A binder for this site on a PadR family transcriptional regulator from Thermoprotei faced two kinds of chemistry at once. The largely helical surface mixed tyrosines and a methionine, which tend to be buried at interfaces, with arginines and other charged residues, which need either water or a polar partner.

Target sequence: MSRAYRRLVRKLTVEVLWLYVAKVIADSGPMRAYDIRKAIEARFGFRPRAMTVYTVVYRMVREGLLQPVRVGDSTVYSLTELGRRELEAALEYLKRVVLGLSSGSGGPSP

Starting nanobody: QVKLQESGGGLVQPGGSLRLSCASSVPVSSLPVMGWYRQAPGKQRELVAGILPQGPTDYADSVKGRFTISRDDAKNTVFLQMNSLTTEDTAVYYCNAPEEVGDDFYEYWGQGTQVTVSS

Predicted starting complex, target first:
Amino acid sequence: MSRAYRRLVRKLTVEVLWLYVAKVIADSGPMRAYDIRKAIEARFGFRPRAMTVYTVVYRMVREGLLQPVRVGDSTVYSLTELGRRELEAALEYLKRVVLGLSSGSGGPSP
Amino acid sequence: QVKLQESGGGLVQPGGSLRLSCASSVPVSSLPVMGWYRQAPGKQRELVAGILPQGPTDYADSVKGRFTISRDDAKNTVFLQMNSLTTEDTAVYYCNAPEEVGDDFYEYWGQGTQVTVSS
């Protein structure tokens, strides 16, 4: 794989890890930060560092995308209404990017 | 630059308890996340517990209910209280804190402290 391709993979995984955090919570419901890391690895096949996941979760709570919820002695994280809307917007944006890059432009240049 | 130093390891019988300490060269309150990892011989280093700002804690399934992570900002120290130890808890235990440099995440590690659970 070229350097350009490897950079694309990094930009679309670890550098936008919040997207994967939001997605696993959206699909599976509230979970502990420990379980978020496991879910990302199991589903998407890359292994984020555990402290990176914790840092991203902290930032997402601060930004209002996640809400911590106490369950017994554990903390689980749920996706807020804002978090759900931002995930949906991001996925729609990515669909348009892929469509545009995959589609031929039919129009002639001026 | 963050320097981390673990202490409190040792030899303990099954069912016993140990308390690990991790001293930080910078205020622990300035570190957003801290954690404990362990590495048993021949295994990969694994997360044991993490602590986030304002108190949320998180644990690996294998230690939940037996181990407690805590921090004391006045002492610049993070602790791991380990109860009901079994031989499967035998490992070198490492304290860890992340560093963000640009868009990259790096981690500071201590030198480790050996915990041996043996009858």
């Amino acid at each position: 794989m070229s350097r350009a391709y490897r950079r694309l993979v990094r930009k679309l995984t670890v550098e936008v890890l919040w997207l994967y955090v939001a997605k696993v919570i959206a699909d599976s419901g509230p979970m502990r930060a420990y379980d978020i890391r496991k879910a990302i690895e199991a589903r998407f096949g890359f292994r984020p560092r555990a402290m990176t996941v914790y840092t991203v979760v902290y930032r997402m709570v601060r930004e209002g995308l996640l809400q911590p919820v106490r369950v017994g002695d554990s903390t689980v994280y749920s996706l807020t209404e804002l978090g759900r809307r931002e995930l949906e917007a991001a996925l729609e944006y990515l669909k348009r990017v892929v469509l545009g890059l995959s589609s031929g432009s039919g129009g002639p240049s001026p | 630059q963050v320097k981390l130093q673990e202490s409190g390891g040792g030899l303990v019988q099954p069912g016993g308890s140990l308390r690990l300490s991790c001293a930080s060269s910078v205020p622990v309150s300035s570190l957003p996340v801290m954690g404990w990892y362990r590495q048993a011989p021949g295994k990969q280093r694994e997360l044991v517990a993490g602590i986030l700002p304002q108190g949320p804690t998180d644990y690996a399934d294998s230690v939940k209910g037996r181990f407690t992570i805590s921090r004391d900002d006045a002492k610049n120290t993070v602790f791991l209280q380990m109860n009901s130890l079994t031989t499967e808890d035998t490992a070198v235990y490492y304290c860890n804190a992340p560093e963000e440099v640009g868009d990259d995440f790096y981690e500071y590690w201590g030198q480790g402290t050996q915990v041996t659970v043996s009858s």

Nothing was measured in a laboratory: every structure and outcome here was computed. Residues are numbered sequentially along each chain, not by an antibody scheme. Each design was compared with the baseline, the best binder up to that point.

## Design 1: Val33Phe

With Val33Phe, the predicted complex stayed about as strong as before. In CDR1, either side chain lay against target Met51 and Tyr54. Binder Glu100 gained a salt bridge to target Arg62, but some framework packing was lost, perhaps cancelling the benefit. Valine stayed.

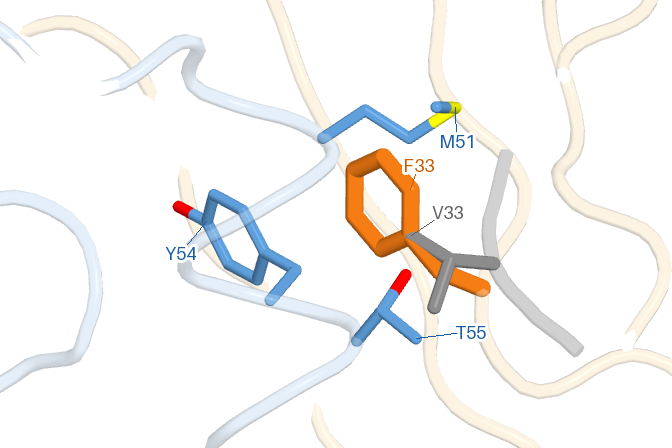
Val33Phe is shown with the old side chain gray, the new one orange, and target Met51, Tyr54 and Thr55 blue. Here and below, any dashes link polar atoms that lie close in one sampled model; the discussion ignores those that don't recur across predictions.

## Design 2: Gly35Asn + Asp103Asn

For Gly35Asn + Asp103Asn, predicted binding was far lower. Gly35 in CDR1 had grazed target Met51, while Asp103 in CDR3 had sat near the like charge of target Glu15. The variant could not be placed reliably, leaving no new contacts to interpret, and the pair was discarded.

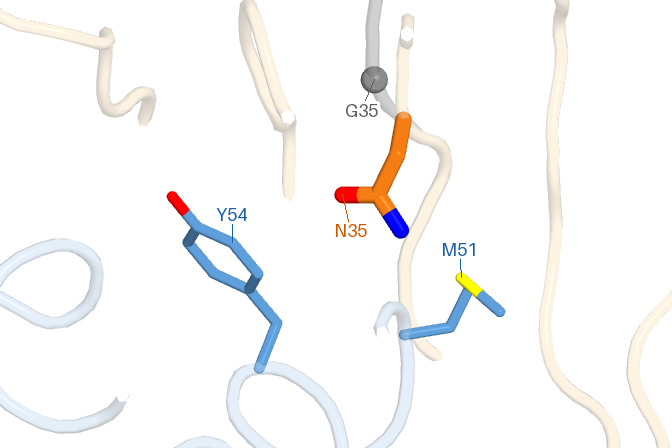
Gly35Asn is shown beside target Met51 and Tyr54.

## Design 3: Leu52Phe

Once Leu52Phe was made, recognition of the target was predicted to improve. This CDR2 leucine had rested on target Tyr58, whereas phenylalanine reached Tyr54 as well. The broader ring probably suited the two tyrosines better, and it entered the baseline.

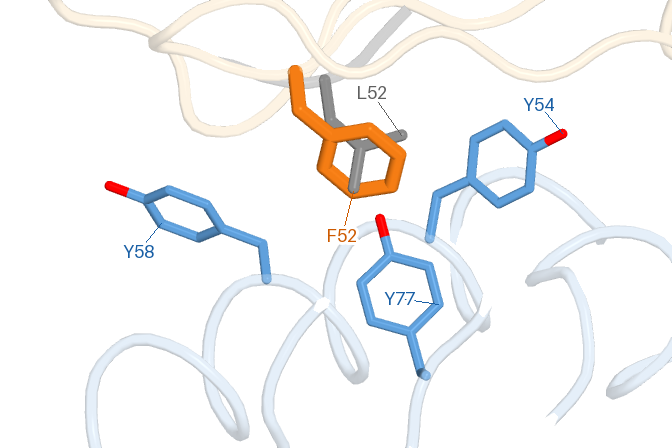
Leu52Phe is shown with target Tyr54, Tyr58 and Tyr77.

## Design 4: Pro56Ala + Thr57Lys

Carrying Pro56Ala + Thr57Lys, the nanobody was predicted to bind more strongly than the baseline. In CDR2, alanine kept proline's contact with Thr75 on a target strand, and lysine brushed the same residue, where threonine had lacked a steady partner. These small changes neither explained the gain nor assigned it to one substitution. Both were carried forward.

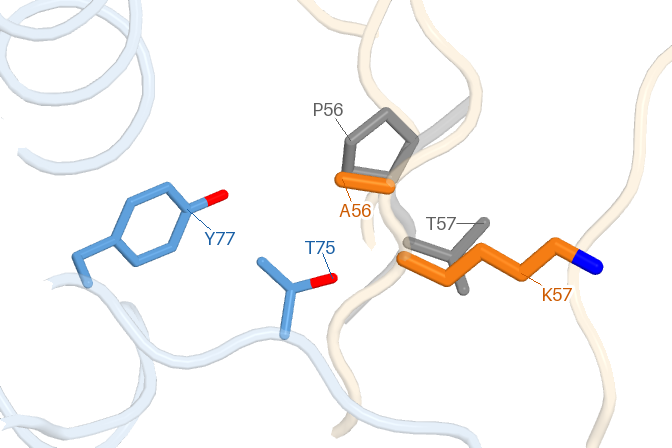
Pro56Ala + Thr57Lys is shown near target Thr75 and Tyr77.

## Design 5: Asp58Trp + Asp104Lys

After Asp58Trp + Asp104Lys, the complex was expected to form far less readily. Asp58 in CDR2 had made a salt bridge to target Arg32 and hydrogen bonds to target Tyr54 and the Tyr34 backbone. Asp104 in CDR3 had only skimmed target Arg59. No dependable binding geometry emerged, and the pair was dropped. Loss of the Asp58 network was the likelier cause, though this design did not isolate it.

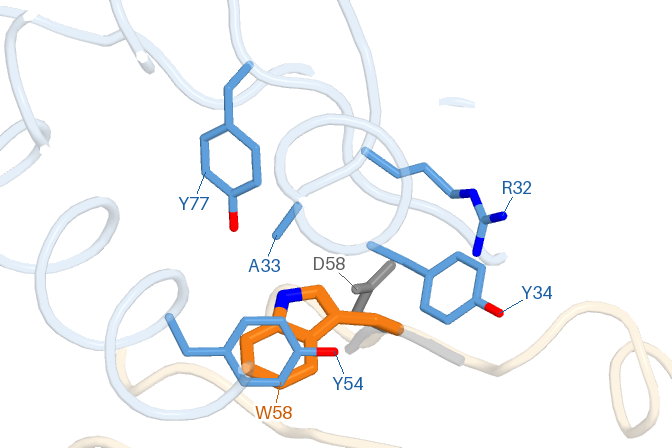
Asp58Trp is laid onto the earlier design's pose, among target Arg32, Tyr34 and Tyr54.

## Design 6: Pro32Leu

With Pro32Leu, the modelled complex held about as well as before. Leucine in CDR1 leaned on target Tyr58 just as proline had. A new backbone hydrogen bond from binder Asp104 to target Arg59 brought no evident advantage, and proline remained.

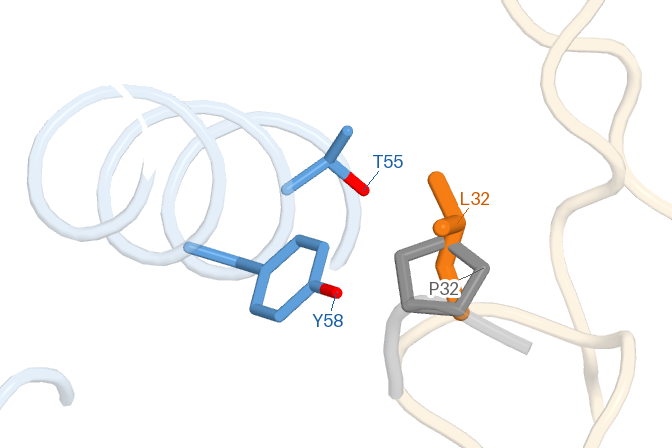
Pro32Leu is shown beside target Thr55 and Tyr58.

## Design 7: Phe52Trp + Tyr59Thr

For Phe52Trp + Tyr59Thr, both in CDR2, computed binding was steady. Tryptophan retained target Tyr54 and Tyr58, reached target Ala33 and hydrogen-bonded to the Tyr54 backbone. Binder position 59 kept its hydrogen bond to target Arg32, made through its own backbone. Binder Lys64 now lay near that arginine's like charge, possibly offsetting the gains. Neither substitution was kept.

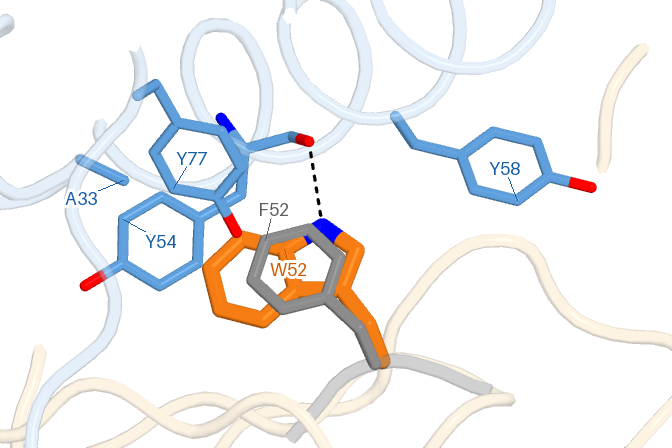
Phe52Trp is shown with target Ala33, Tyr54, Tyr58 and Tyr77.

## Design 8: Gly50Leu + Glu107Thr

When Gly50Leu + Glu107Thr was introduced, predicted recognition deteriorated sharply. Leucine in CDR2 pressed on target Tyr54, which glycine had scarcely reached. Threonine in CDR3 still touched target Met51 but lost glutamate's salt bridge to target Arg49. Binder Tyr37 also lost its hydrogen bond to the target Met51 backbone. Crowding and lost charge pairing may both have contributed, and the baseline stood.

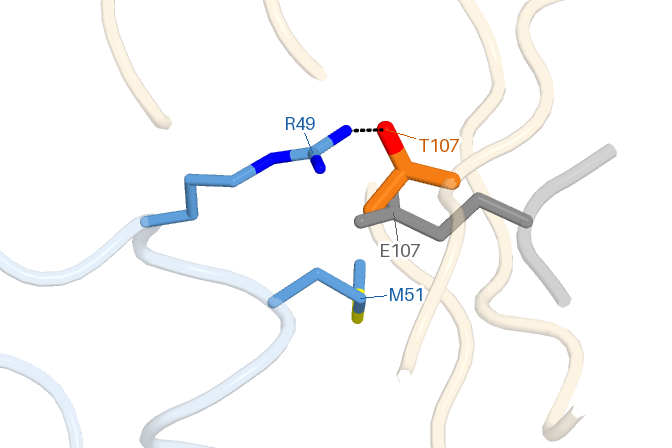
Glu107Thr is shown beside target Arg49 and Met51.

## Design 9: Asp58Val

Carrying Asp58Val, the nanobody was predicted to be a far weaker binder than the baseline. It found no convincing position on the target. Valine has no carboxylate to offer target Arg32, Tyr54 or the Tyr34 backbone, so this single substitution suggested that the polar network anchored the interface. Aspartate was retained.

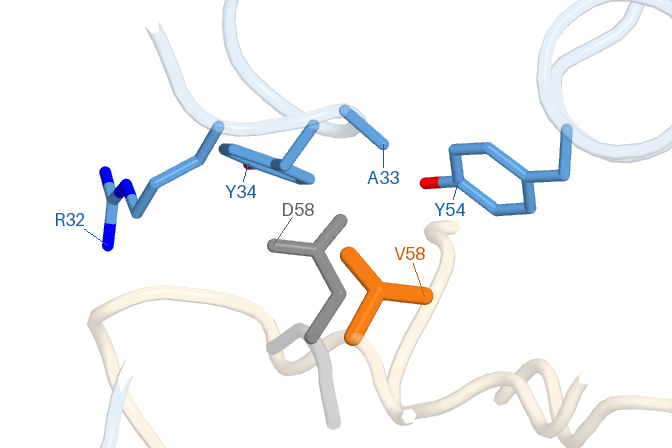
Asp58Val is shown among target Arg32, Ala33, Tyr34 and Tyr54.

## Design 10: Asp103Asn

After Asp103Asn, the complex was expected to form about as readily. The binder's aspartate had made only glancing contact with target Arg59, and asparagine had no consistent partner. It was not adopted. Its neutrality pointed to Gly35Asn as the probable liability in design 2, although the baseline had since changed.

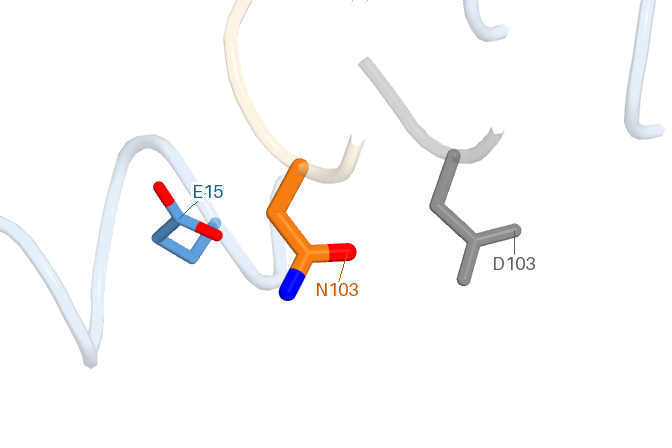
Asp103Asn is shown with target Glu15, the old binder laid onto the new pose.

## Design 11: Pro53Arg

Owing to Pro53Arg, the predicted complex strengthened. Arginine in CDR2 preserved proline's packing against target Tyr58 and added a hydrogen bond to it. Nearby, binder Phe52 reached target Val57, and binder Gln54 settled against target Tyr58. A long side chain with a polar tip plausibly suited a tyrosine, itself part nonpolar and part polar. Arginine joined the baseline.

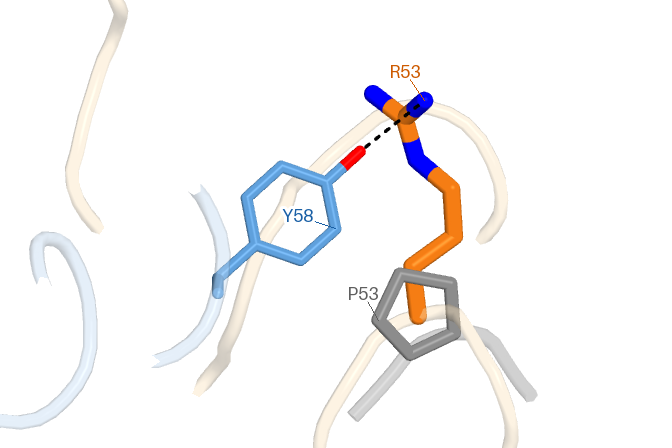
Pro53Arg is shown beside target Tyr58.

## Design 12: Asp58Val

For Asp58Val on the updated baseline, predicted binding was again far lower. Aspartate had still been bonded to target Arg32, Tyr34 and Tyr54, and the valine variant gave no trustworthy arrangement. Binder Arg53 apparently could not compensate, and the substitution was rejected.

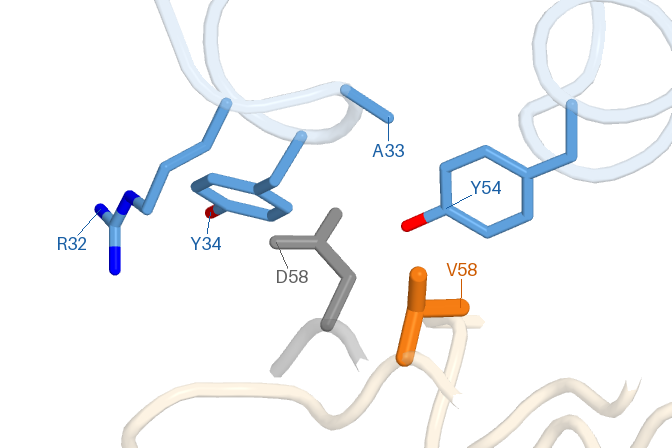
Asp58Val is shown with target Arg32, Ala33, Tyr34 and Tyr54.

## Design 13: Glu107Arg

Once Glu107Arg was made, modelled recognition deteriorated. Glutamate had paired with target Arg49 and touched target Met51, whereas arginine held neither. Binder Asn96 and Pro98 also lost contact with that methionine. Repulsion between the two arginines was a reasonable explanation, and glutamate stayed.

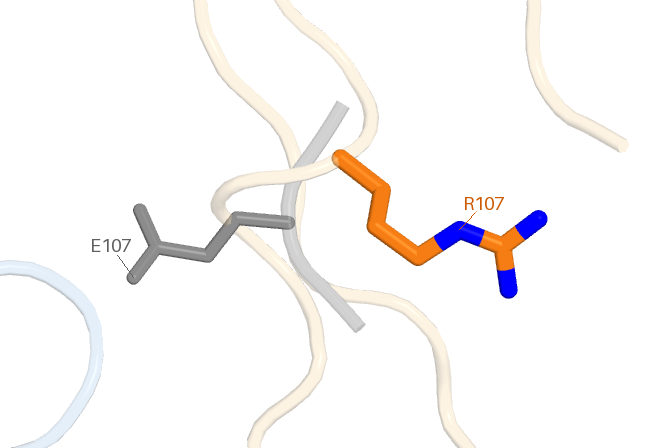
Glu107Arg is shown with the old binder laid onto the new pose and no target residue near enough to draw.

## Design 14: Pro98Ala

Carrying Pro98Ala, the nanobody was computed to be a stronger binder than the baseline. Alanine in CDR3 still met target Met51. Farther away, binder Lys57 gained a salt bridge to target Asp73 and a backbone-to-backbone hydrogen bond with target Thr75, while a few other contacts lapsed. Removing the rigid proline may have let the binder settle differently. Alanine was carried forward.

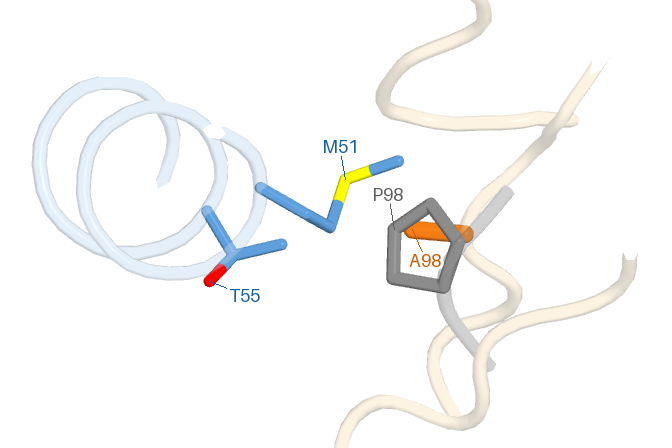
Pro98Ala is shown beside target Met51 and Thr55.

## Design 15: Glu100Met

After Glu100Met, the complex was expected to form less readily. This CDR3 glutamate had made salt bridges to target Arg59 and Arg62, whereas methionine merely lay against target Thr55 and Arg59. Binder Lys57 also lost its bonds to target Asp73 and Thr75. Nonpolar contact seemed a poor exchange for charge pairing, and glutamate was kept.

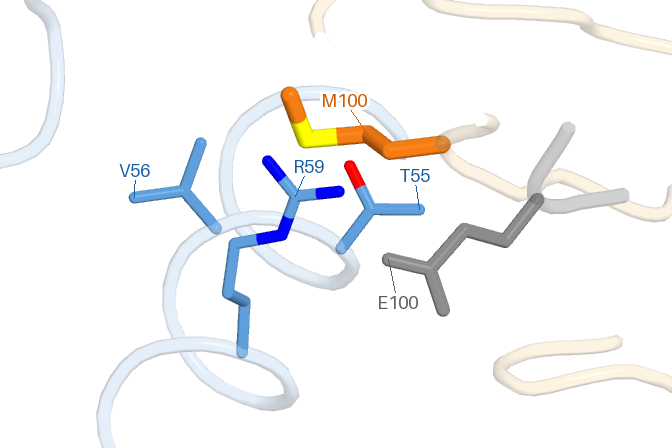
Glu100Met is shown with target Thr55, Val56 and Arg59, the old binder laid onto the new pose.

## Design 16: Val33Ala

With Val33Ala, the predicted complex remained much as it was. Alanine kept valine's contacts with target Met51 and Tyr54, although binder Asp58 lost its salt bridge to target Arg32. That tolerated loss hinted that the aspartate's value lay partly in its hydrogen bonds. The baseline was unchanged.

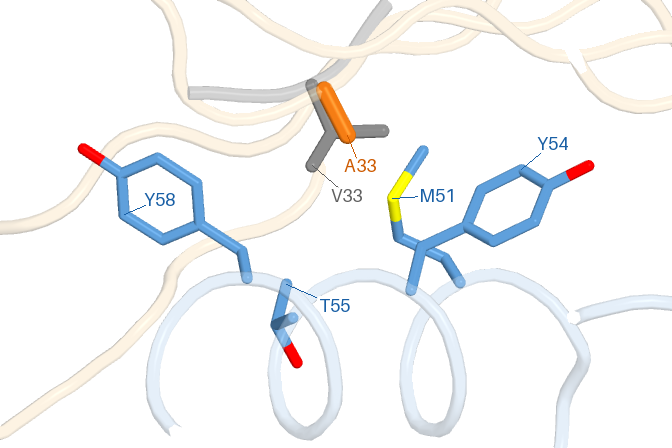
Val33Ala is shown with target Met51, Tyr54, Thr55 and Tyr58.

## The resulting interface

Design 14 was the best overall, with predicted binding far better than at the start and a confidently modelled interface. It carried Leu52Phe + Pro53Arg + Pro56Ala + Thr57Lys + Pro98Ala.

Final sequence: QVKLQESGGGLVQPGGSLRLSCASSVPVSSLPVMGWYRQAPGKQRELVAGIFRQGAKDYADSVKGRFTISRDDAKNTVFLQMNSLTTEDTAVYYCNAAEEVGDDFYEYWGQGTQVTVSS

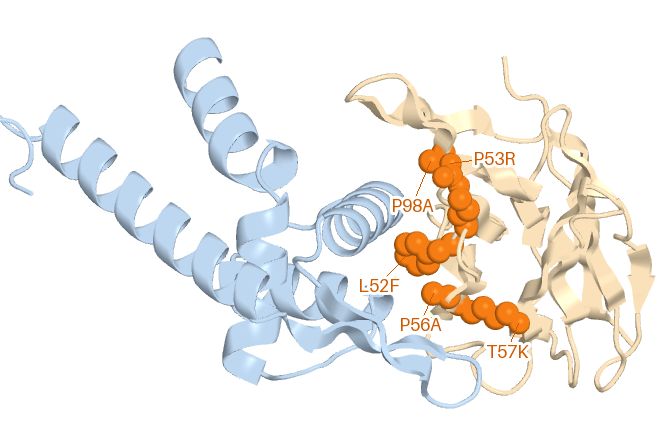
The whole final complex is shown with the target pale blue, the binder pale orange and the side chains that differ from the start as orange spheres.

The predictions favored a binder that met the target's arginines with carboxylates: above all Asp58, with its hydrogen bonds, at target Arg32, then Glu100 at target Arg59 and Arg62, and Glu107 at target Arg49. Against target Tyr54 and Tyr58, they favored an aromatic ring at binder position 52, where phenylalanine sufficed, beside a hydrogen-bonding arginine at 53. Alanine at binder position 98 was also preferred, as were Ala56 and Lys57, tested only together.

Binder position 33 accepted both smaller and larger nonpolar side chains, and the substitutions at 32 and 103 made little difference alone. The predictions argued against removing or reversing the paired negative charges and, less certainly, against enlarging binder Gly35 or Gly50, which sat close to target Met51 and Tyr54.